Client: The site on this OmpA-like domain-containing protein from Burkholderiaceae mixes greasy side chains with polar loops and charges of both signs. How does a binder cover the first while satisfying the rest?

The target: MLMLLAGCQNTPPKHGLTAAQITALKQAGFHETDEGWEFGINDKVLFETDKFELQPAAQDVITRVASTLLKVGISTVRVYGYTDSTGSDAHNELLSEQRAKAVADELVVAGMARNGLTPIGAGKSHPVADNGTAEGRAQNRRVAIVISTH

The starting 67-residue minibinder: SSSSSAAARRAFRRAFQDLFERFERVFDERGLSDEDADRLFKQLLRDFKEQFGDDEFAYYFGDDDDD

Here is the predicted structure of the unmutated complex.
């Protein structure tokens, strides 16, 4: 039976990711978006208030994400920092960029190559929740590790 | 000191983080509008860049080649 060889399990799909890669990403907590695959982490998990140095507990989360990516052969990701819609746009864009860079630096510590990582401060763009509520604003303050499929 | 790039980078990062913390404290304490907060942050950042106007640190500002 040709199926016993399992020779197609690593064959890239049309979108550049194999079924095995997709399964591993889903198991690690990535979810599919129009642009590819995304792993989001609330800033409260990653940073103390108004800081961009990672909390010690954040290192475990980032290490696990890096291990998943390396295990399935994904070496190129974008790291986006996002804020809620309040305050200074200039402050928010720069803070989010510093936070994205901190996460990218930790991905390198965990074994990823720096030249595959693109940190981006996206400020208040792309809200995932209602900026009109405290709970929604907390969800929008996040870092996302993004795998682009096109 | 010109002798240790790693120590200089650590000192810069600490000072840069202190800038953000200082801005947030003033913003919260004074209840600034978003427009006034933006002006304040841009002024603080400009003064910080003049104090640390080394091209080595341009990476951290995200605008290293505007010419």
């Amino acid at each position: 039976m040709l199926m016993l060889l399992a020779g197609c399990q690593n064959t890239p799909p049309k979108h550049g990711l194999t079924a095995a890669q997709i399964t591993a990403l889903k198991q690690a907590g990535f979810h599919e978006t129009d642009e590819g695959w995304e792993f989001g982490i609330n800033d409260k998990v990653l940073f103390e208030t108004d800081k961009f140095e990672l909390q010690p507990a954040a290192q475990d989360v980032i290490t696990r994400v890096a291990s998943t990516l390396l295990k399935v052969g994904i070496s190129t990701v974008r790291v986006y920092g996002y804020t809620d819609s309040t305050g200074s746009d200039a402050h928010n864009e720069l803070l989010s960029e510093q936070r994205a860079k901190a996460v990218a630096d930790e991905l390198v510590v965990a074994g990823m190559a720096r030249n595959g990582l693109t940190p981006i401060g996206a400020g208040k763009s792309h809200p995932v929740a209602d900026n009109g509520t405290a709970e929604g604003r907390a969800q929008n303050r996040r870092v996302a590790i993004v795998i682009s499929t096109h | 000191s010109s002798s240790s790039s790693a120590a200089a980078r650590r000192a810069f990062r600490r000072a840069f983080q202190d800038l953000f913390e200082r801005f947030e404290r003033v913003f919260d304490e004074r209840g600034l509008s978003d427009e006034d907060a933006d002006r304040l942050f841009k002024q603080l950042l400009r003064d910080f860049k003049e104090q640390f106007g080394d091209d080595e640190f341009a990476y951290y500002f995200g605008d290293d080649d505007d010419d």

Consultant: Every structure and effect here comes from a computer's assessment of the interface, not from measurement. The binder's first helix sets F16 and F20 against a patch around target F52 and L94. Its second helix meets target G87 through L94, and its third reaches target Q98 and K101.

Client: How do F23V and D34L affect the favourability of binding?

Consultant: It is predicted to fall sharply. In the starting binder, F23 rests on target H91, and D34 hydrogen-bonds to the backbone of target G87. Leucine's side chain cannot make that bond, which may contribute, but the mutant has no reliable pose to inspect. The starting design remains the current lead.

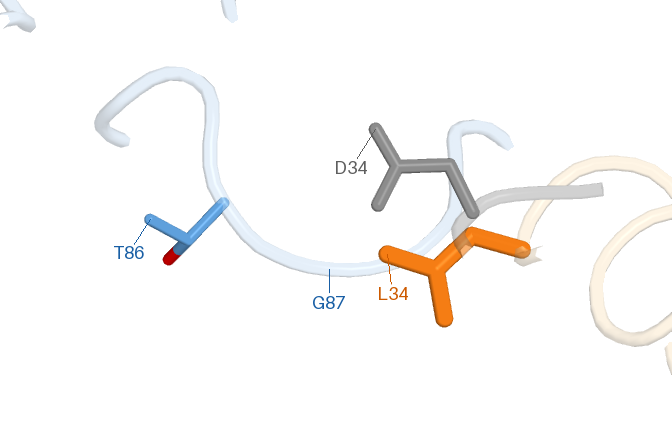
D34L beside target T86 and G87, with the old side chain gray, the new one orange and target residues blue. Dashes in these pictures mark polar contacts in a single prediction; the description keeps to bonds found in a majority of the models.

Client: Up, down or flat: binding after D38H and Y59E?

Consultant: Far down, in the prediction. Binder D38 hydrogen-bonds to target S88 and the backbone of target D89 and A90, while binder Y59 lies against target K101. Histidine probably fits that loop poorly, and glutamate lacks tyrosine's ring, though the mutant's placement is uncertain.

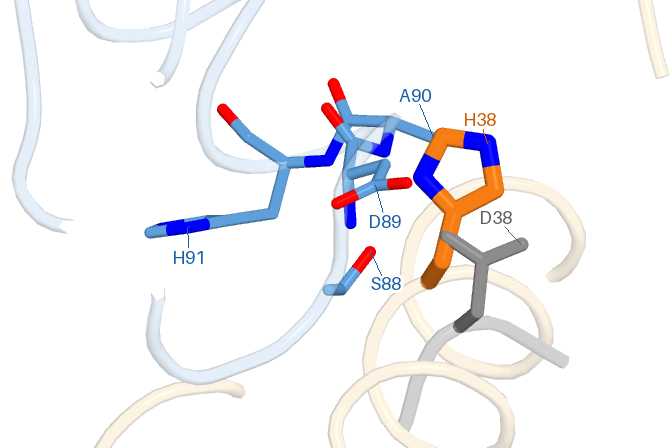
D38H, laid onto the earlier pose, with target S88, D89, A90 and H91.

Client: Were the binder to carry F23N and G62K, how would it fare?

Consultant: Likely worse than the current lead. Binder F23 gives up the ring that meets target H91, and loop residue G62, which grazes target E97 and K101, trades flexibility for charge. No dependable pose emerges, so the cause stays open.

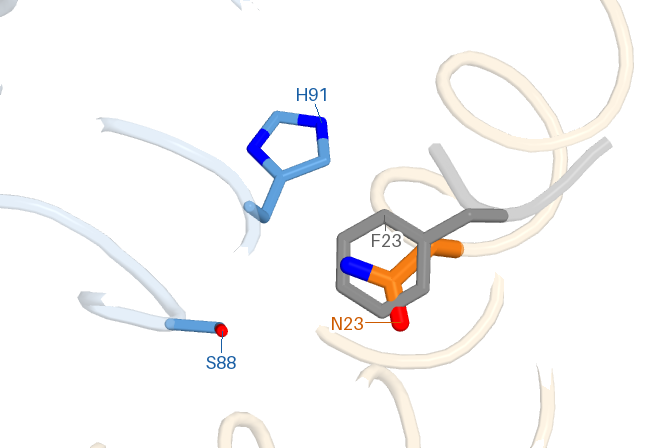
F23N near target S88 and H91.

Client: With E24D and F41L, is binding tightened or loosened?

Consultant: Greatly loosened, by the look of the prediction. Binder E24 hydrogen-bonds to target H91 but sits near the like-charged target D50, and aspartate keeps that charge with less reach. Binder F41 covers target A90, H91 and L94, which leucine may do less fully. Without a trustworthy pose, either could be responsible.

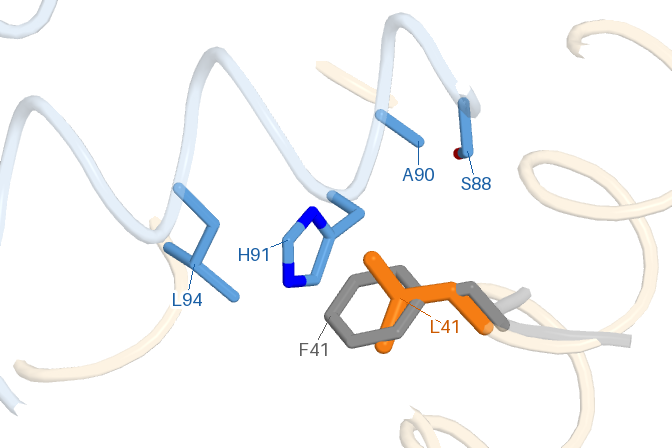
F41L, laid onto the earlier pose, with target A90, H91 and L94.

Client: Do R13K and F16L do anything to binding at all?

Consultant: Yes, they are predicted to strengthen it. In the first helix, R13 only brushes target D105, whereas K13 forms a salt bridge with it and leans on target F52. Binder L16 keeps target F52 and Q98 but leaves target L94. Elsewhere, binder F23 gains target S88, and binder E21 loses its salt bridge to target K51. The smaller side chains may fit together better. This mutant becomes the current lead.

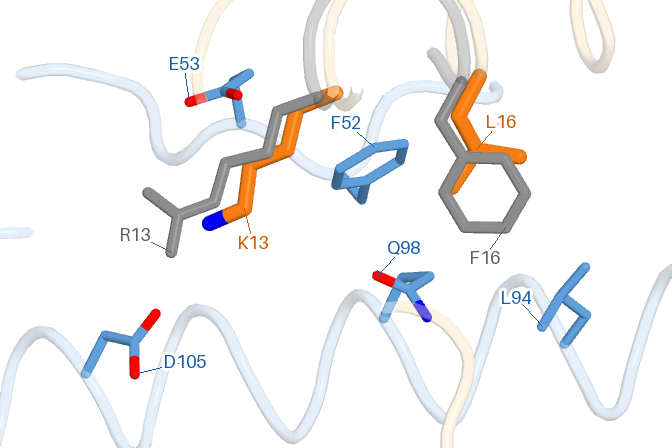
F16L and R13K with target F52, L94, Q98 and D105.

Client: What happens to the favourability of binding with Q17D and A37S?

Consultant: The computed drop is large. Binder Q17 hydrogen-bonds to the backbone of target D50 and F52. Aspartate is shorter, lacks the amide donor and brings negative charge toward an acidic loop. That seems likelier to matter than changing binder A37, which skims target S88, but the mutant cannot be placed reliably.

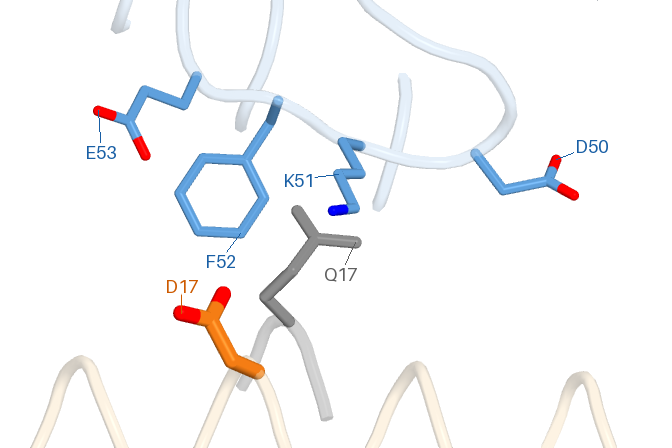
Q17D with target D50, K51, F52 and E53.

Client: Is binding up, down or flat after F20L and F61A?

Consultant: Steeply down, as modelled, with no settled pose. Binder F20 nestles among target F52, H91, L94 and L95, and binder loop residue F61 also touches target L94. Trimming both rings together may leave this hydrophobic patch poorly covered.

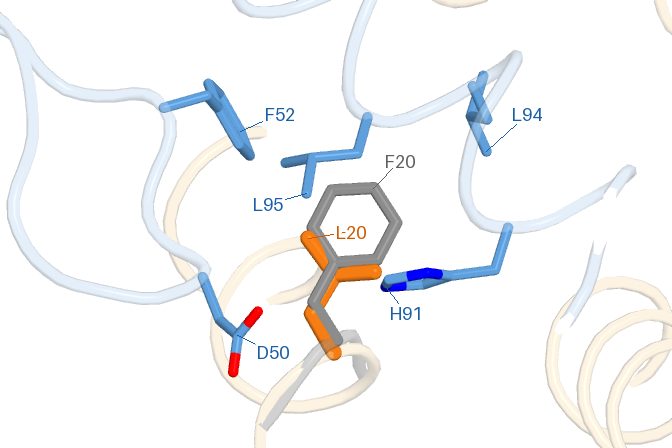
F20L, laid onto the earlier pose, with target F52, H91, L94 and L95.

Client: How would a binder carrying D34E and F41L fare?

Consultant: Likely much worse than the current lead. Glutamate keeps the charge of binder D34, but its extra length may spoil the hydrogen bond to target G87. Leucine again removes the binder's ring from target A90, H91 and L94. Suspicion of F41L grows, although it is not isolated and the pose is unresolved.

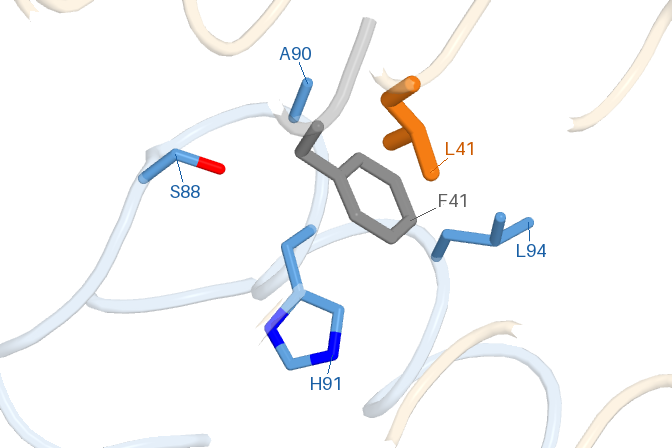
F41L with target S88, A90, H91 and L94.

Client: Do E24R and D63G tighten binding or loosen it?

Consultant: They tighten it, going by the prediction. Binder R24 forms a salt bridge with target D50, turning a likely repulsion into attraction. The old hydrogen bond to target H91 goes, as does the bridge from binder K13 to target D105. Binder loop position 63 has no lasting contact either way, so the charge reversal is the more plausible explanation, though unproven. Both substitutions join the current lead.

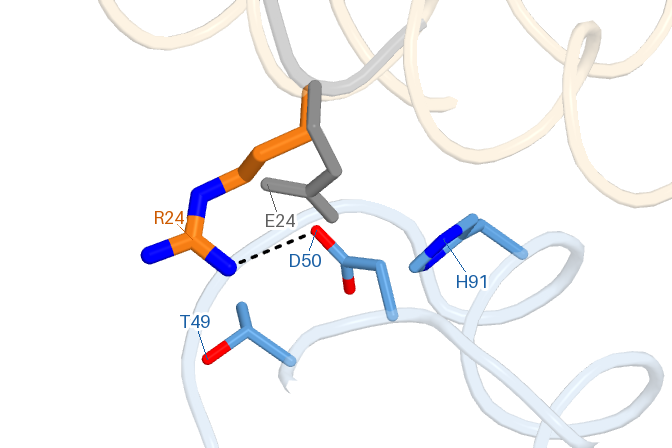
E24R with target T49, D50 and H91.

Client: Do L16F and Y60F change binding at all?

Consultant: Yes, they are expected to weaken it greatly. Binder position 16 touches target F52 and Q98 with either side chain, so the ring adds no partner. In the third helix, Y60 hydrogen-bonds through its backbone to target Q98, whereas F60 hardly reaches target Q98 or K101. Since that bond uses the backbone, its loss suggests the segment shifts.

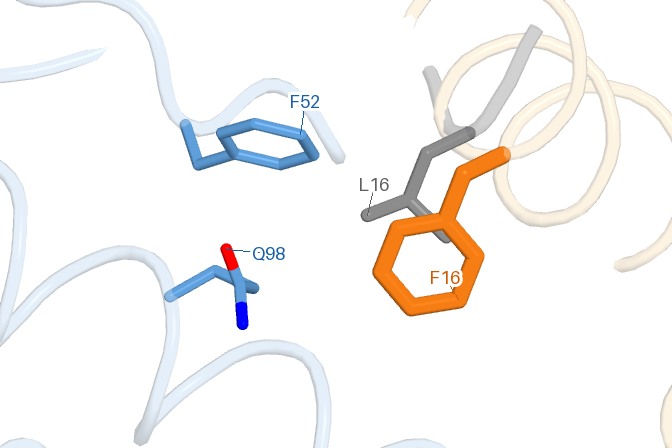
L16F with target F52 and Q98.

Client: How does the favourability of binding respond to R24K and F41M?

Consultant: It goes far down in the prediction, leaving no credible pose. Lysine keeps the positive charge but may not meet target D50 as binder R24's broad guanidinium group does. Methionine puts a flexible chain in place of binder F41's flat ring on target A90, H91 and L94. Conserving charge and greasiness apparently isn't enough.

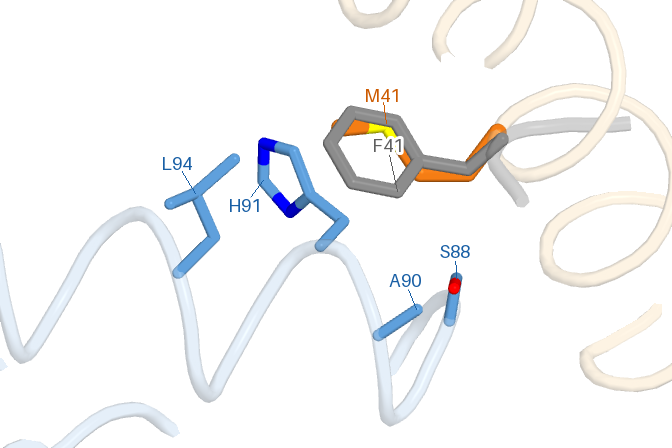
F41M with target S88, A90, H91 and L94.

Client: Up, down or flat with A37E and Y59F?

Consultant: Predicted binding is far down. Binder F59 keeps its contacts with target K101, but without the hydroxyl it loses the hydrogen bond to target D105. Binder E37 brings a charge to the edge of target G87 and S88, while binder F23 and F27 lose their hold on that loop. Either disturbance could be costly.

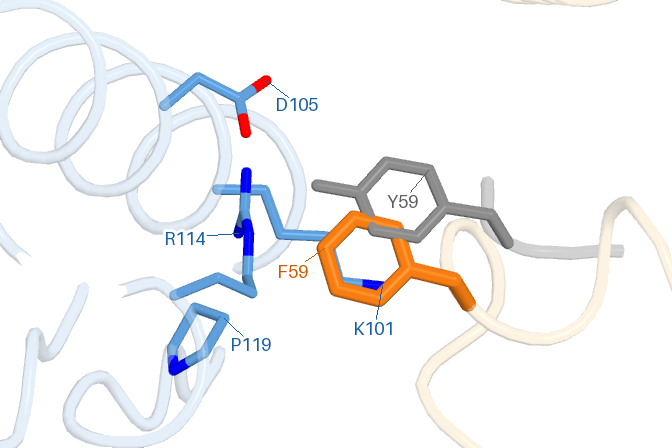
Y59F with target K101, D105 and R114.

Client: Were the binder given E21M and F23D, how would it compare?

Consultant: Likely far worse than the current lead. Binder E21 scarcely touches target K51, while binder F23 sits against target S88 and H91. Aspartate there might pay heavily for shedding water, but with the mutant's placement unclear, that is conjecture.

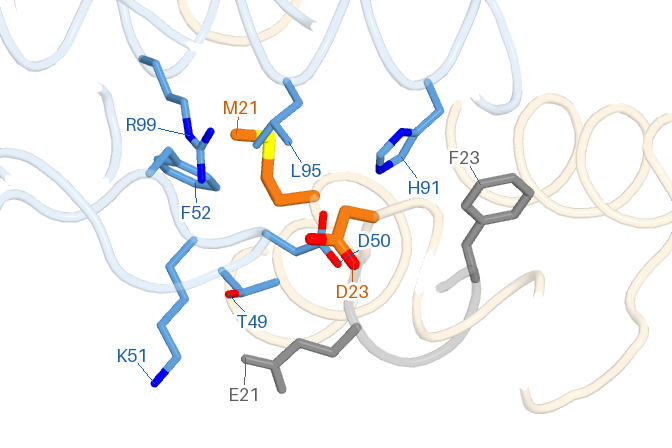
F23D and E21M, laid onto the earlier pose, with target D50, K51 and H91.

Client: With L16A and Y59L, is binding tighter or looser?

Consultant: Much looser, as computed. Binder A16 still touches target F52 but no longer reaches target Q98, and binder L59 loses tyrosine's contacts with target K101 and D105. New contacts with target loop residues D50, T86 and G87 apparently cannot make up for releasing the target's helix.

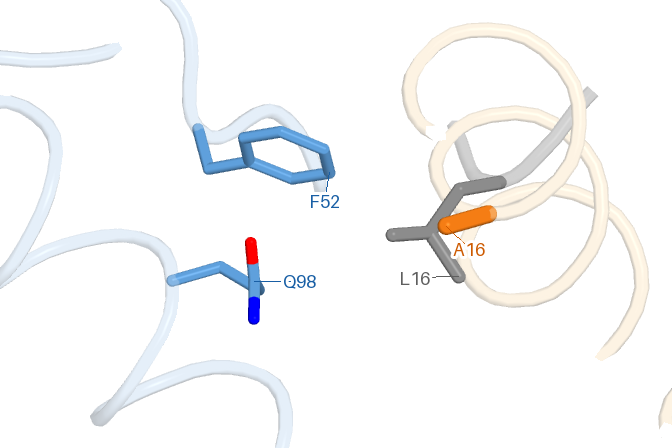
L16A with target F52 and Q98.

Client: Do E21S and F23S have any effect on binding?

Consultant: Yes, they strengthen it in the prediction. The serines themselves do little: binder S21 grazes target D50, and binder S23 grazes target H91. However, binder Q17 gains a hydrogen bond to the backbone of target E53, binder F20's backbone gains one to target H91, and binder F27 moves from target G87 to S88. Small side chains may let the first helix settle better. This mutant is now the current lead.

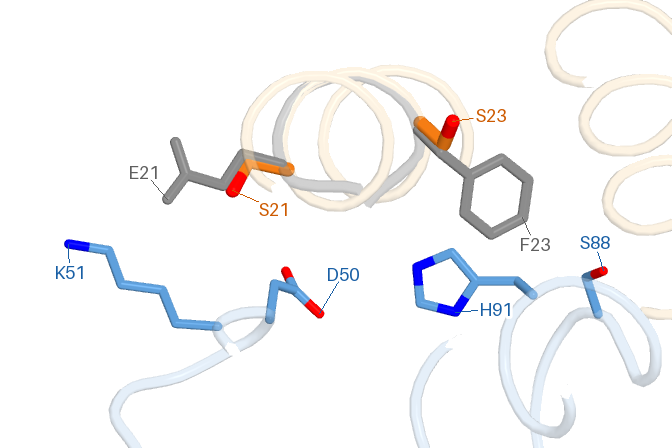
F23S and E21S with target D50, K51, S88 and H91.

Client: How is the favourability of binding affected by Q43A and F61A?

Consultant: It is predicted to be about the same. Neither binder Q43 nor F61 has a steady target contact in the current lead. The backbone of binder A61 gains hydrogen bonds to target Q98 and K101, but binder Y59 loses its own to target K101, and binder F20 and F41 lose some packing. These may cancel, and the current lead stays.

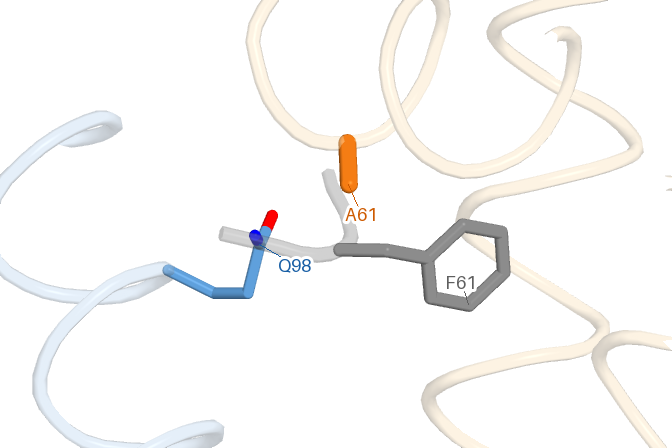
F61A near target Q98, with the old binder laid onto the new pose.

Client: Does binding go up, go down or stay flat after F48L and G62K?

Consultant: Down, as modelled. Binder position 48 has no steady target contact either way, and binder K62 loses glycine's faint touch on target E97 and K101. Hydrogen bonds to target E53, H91 and K101 disappear elsewhere, suggesting an indirect effect through the binder's own packing or loop shape.

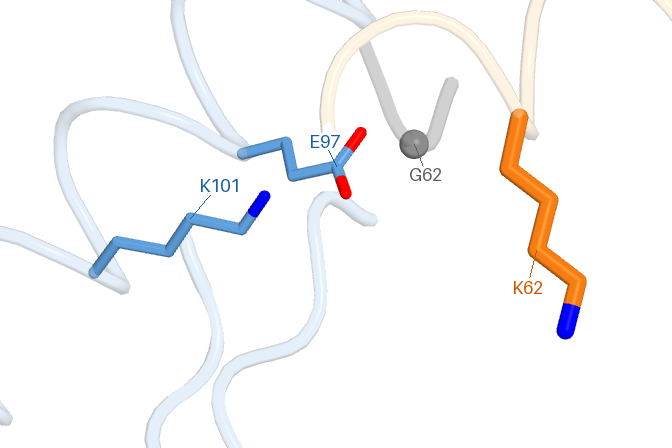
G62K with target E97 and K101.

Client: How would the binder fare with F20I and Y60W?

Consultant: Likely on par with the current lead, which stays. Binder I20 keeps the contacts with target F52, H91, L94 and L95, so a ring seems dispensable there. Both substituted positions let go of target Q98, and some other contacts lapse. Binder F61 settles on target L94 and binder Q17 switches a hydrogen bond from target E53 to D50, perhaps compensating.

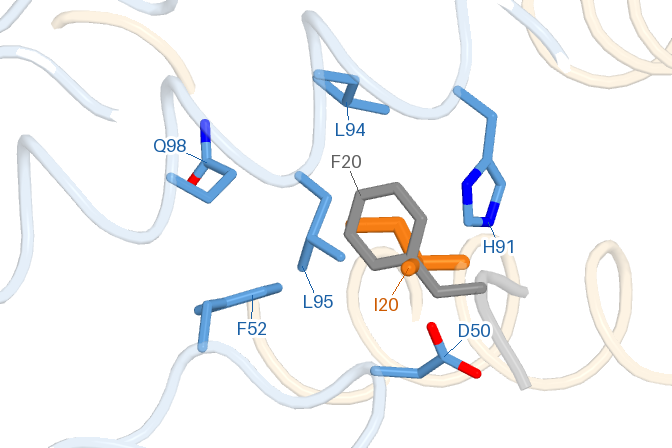
F20I with target F52, H91, L94, L95 and Q98.

Client: Which design is best overall?

Consultant: The one carrying R13K, F16L, E21S, F23S, E24R and D63G, which is predicted to bind far better than the start: SSSSSAAARRAFKRALQDLFSRSRRVFDERGLSDEDADRLFKQLLRDFKEQFGDDEFAYYFGGDDDD

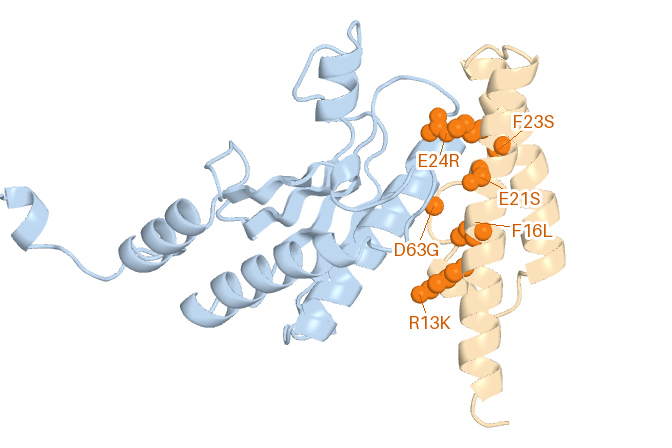
The final complex, with the target pale blue, the binder pale orange and side chains that differ from the start as orange spheres.

Client: So what does this target want from a binder?

Consultant: The substitutions come in pairs, so individual preferences are inferences. On the binder's first helix, the predictions favor hydrophobic cover for the patch around target F52: leucine at 16, alongside lysine at 13, and phenylalanine or possibly isoleucine at 20. They also favor glutamine at 17 for the target's loop backbone, arginine at 24 opposite target D50, and serines together at 21 and 23.

On the second helix, they favor keeping D34 and D38 as short hydrogen-bond acceptors for target G87 through A90, and F41 as a ring against target H91. On the third, they favor tyrosines at 59 and 60, beside target K101 and Q98.

They disfavor acids at binder positions 17, 23, 24 and 37, lysine at 62, and shrinking F20 and F61 together. Even conservative swaps at 34, 41 and 59 appear only in mutants predicted to bind far worse, so those side chains are best left alone.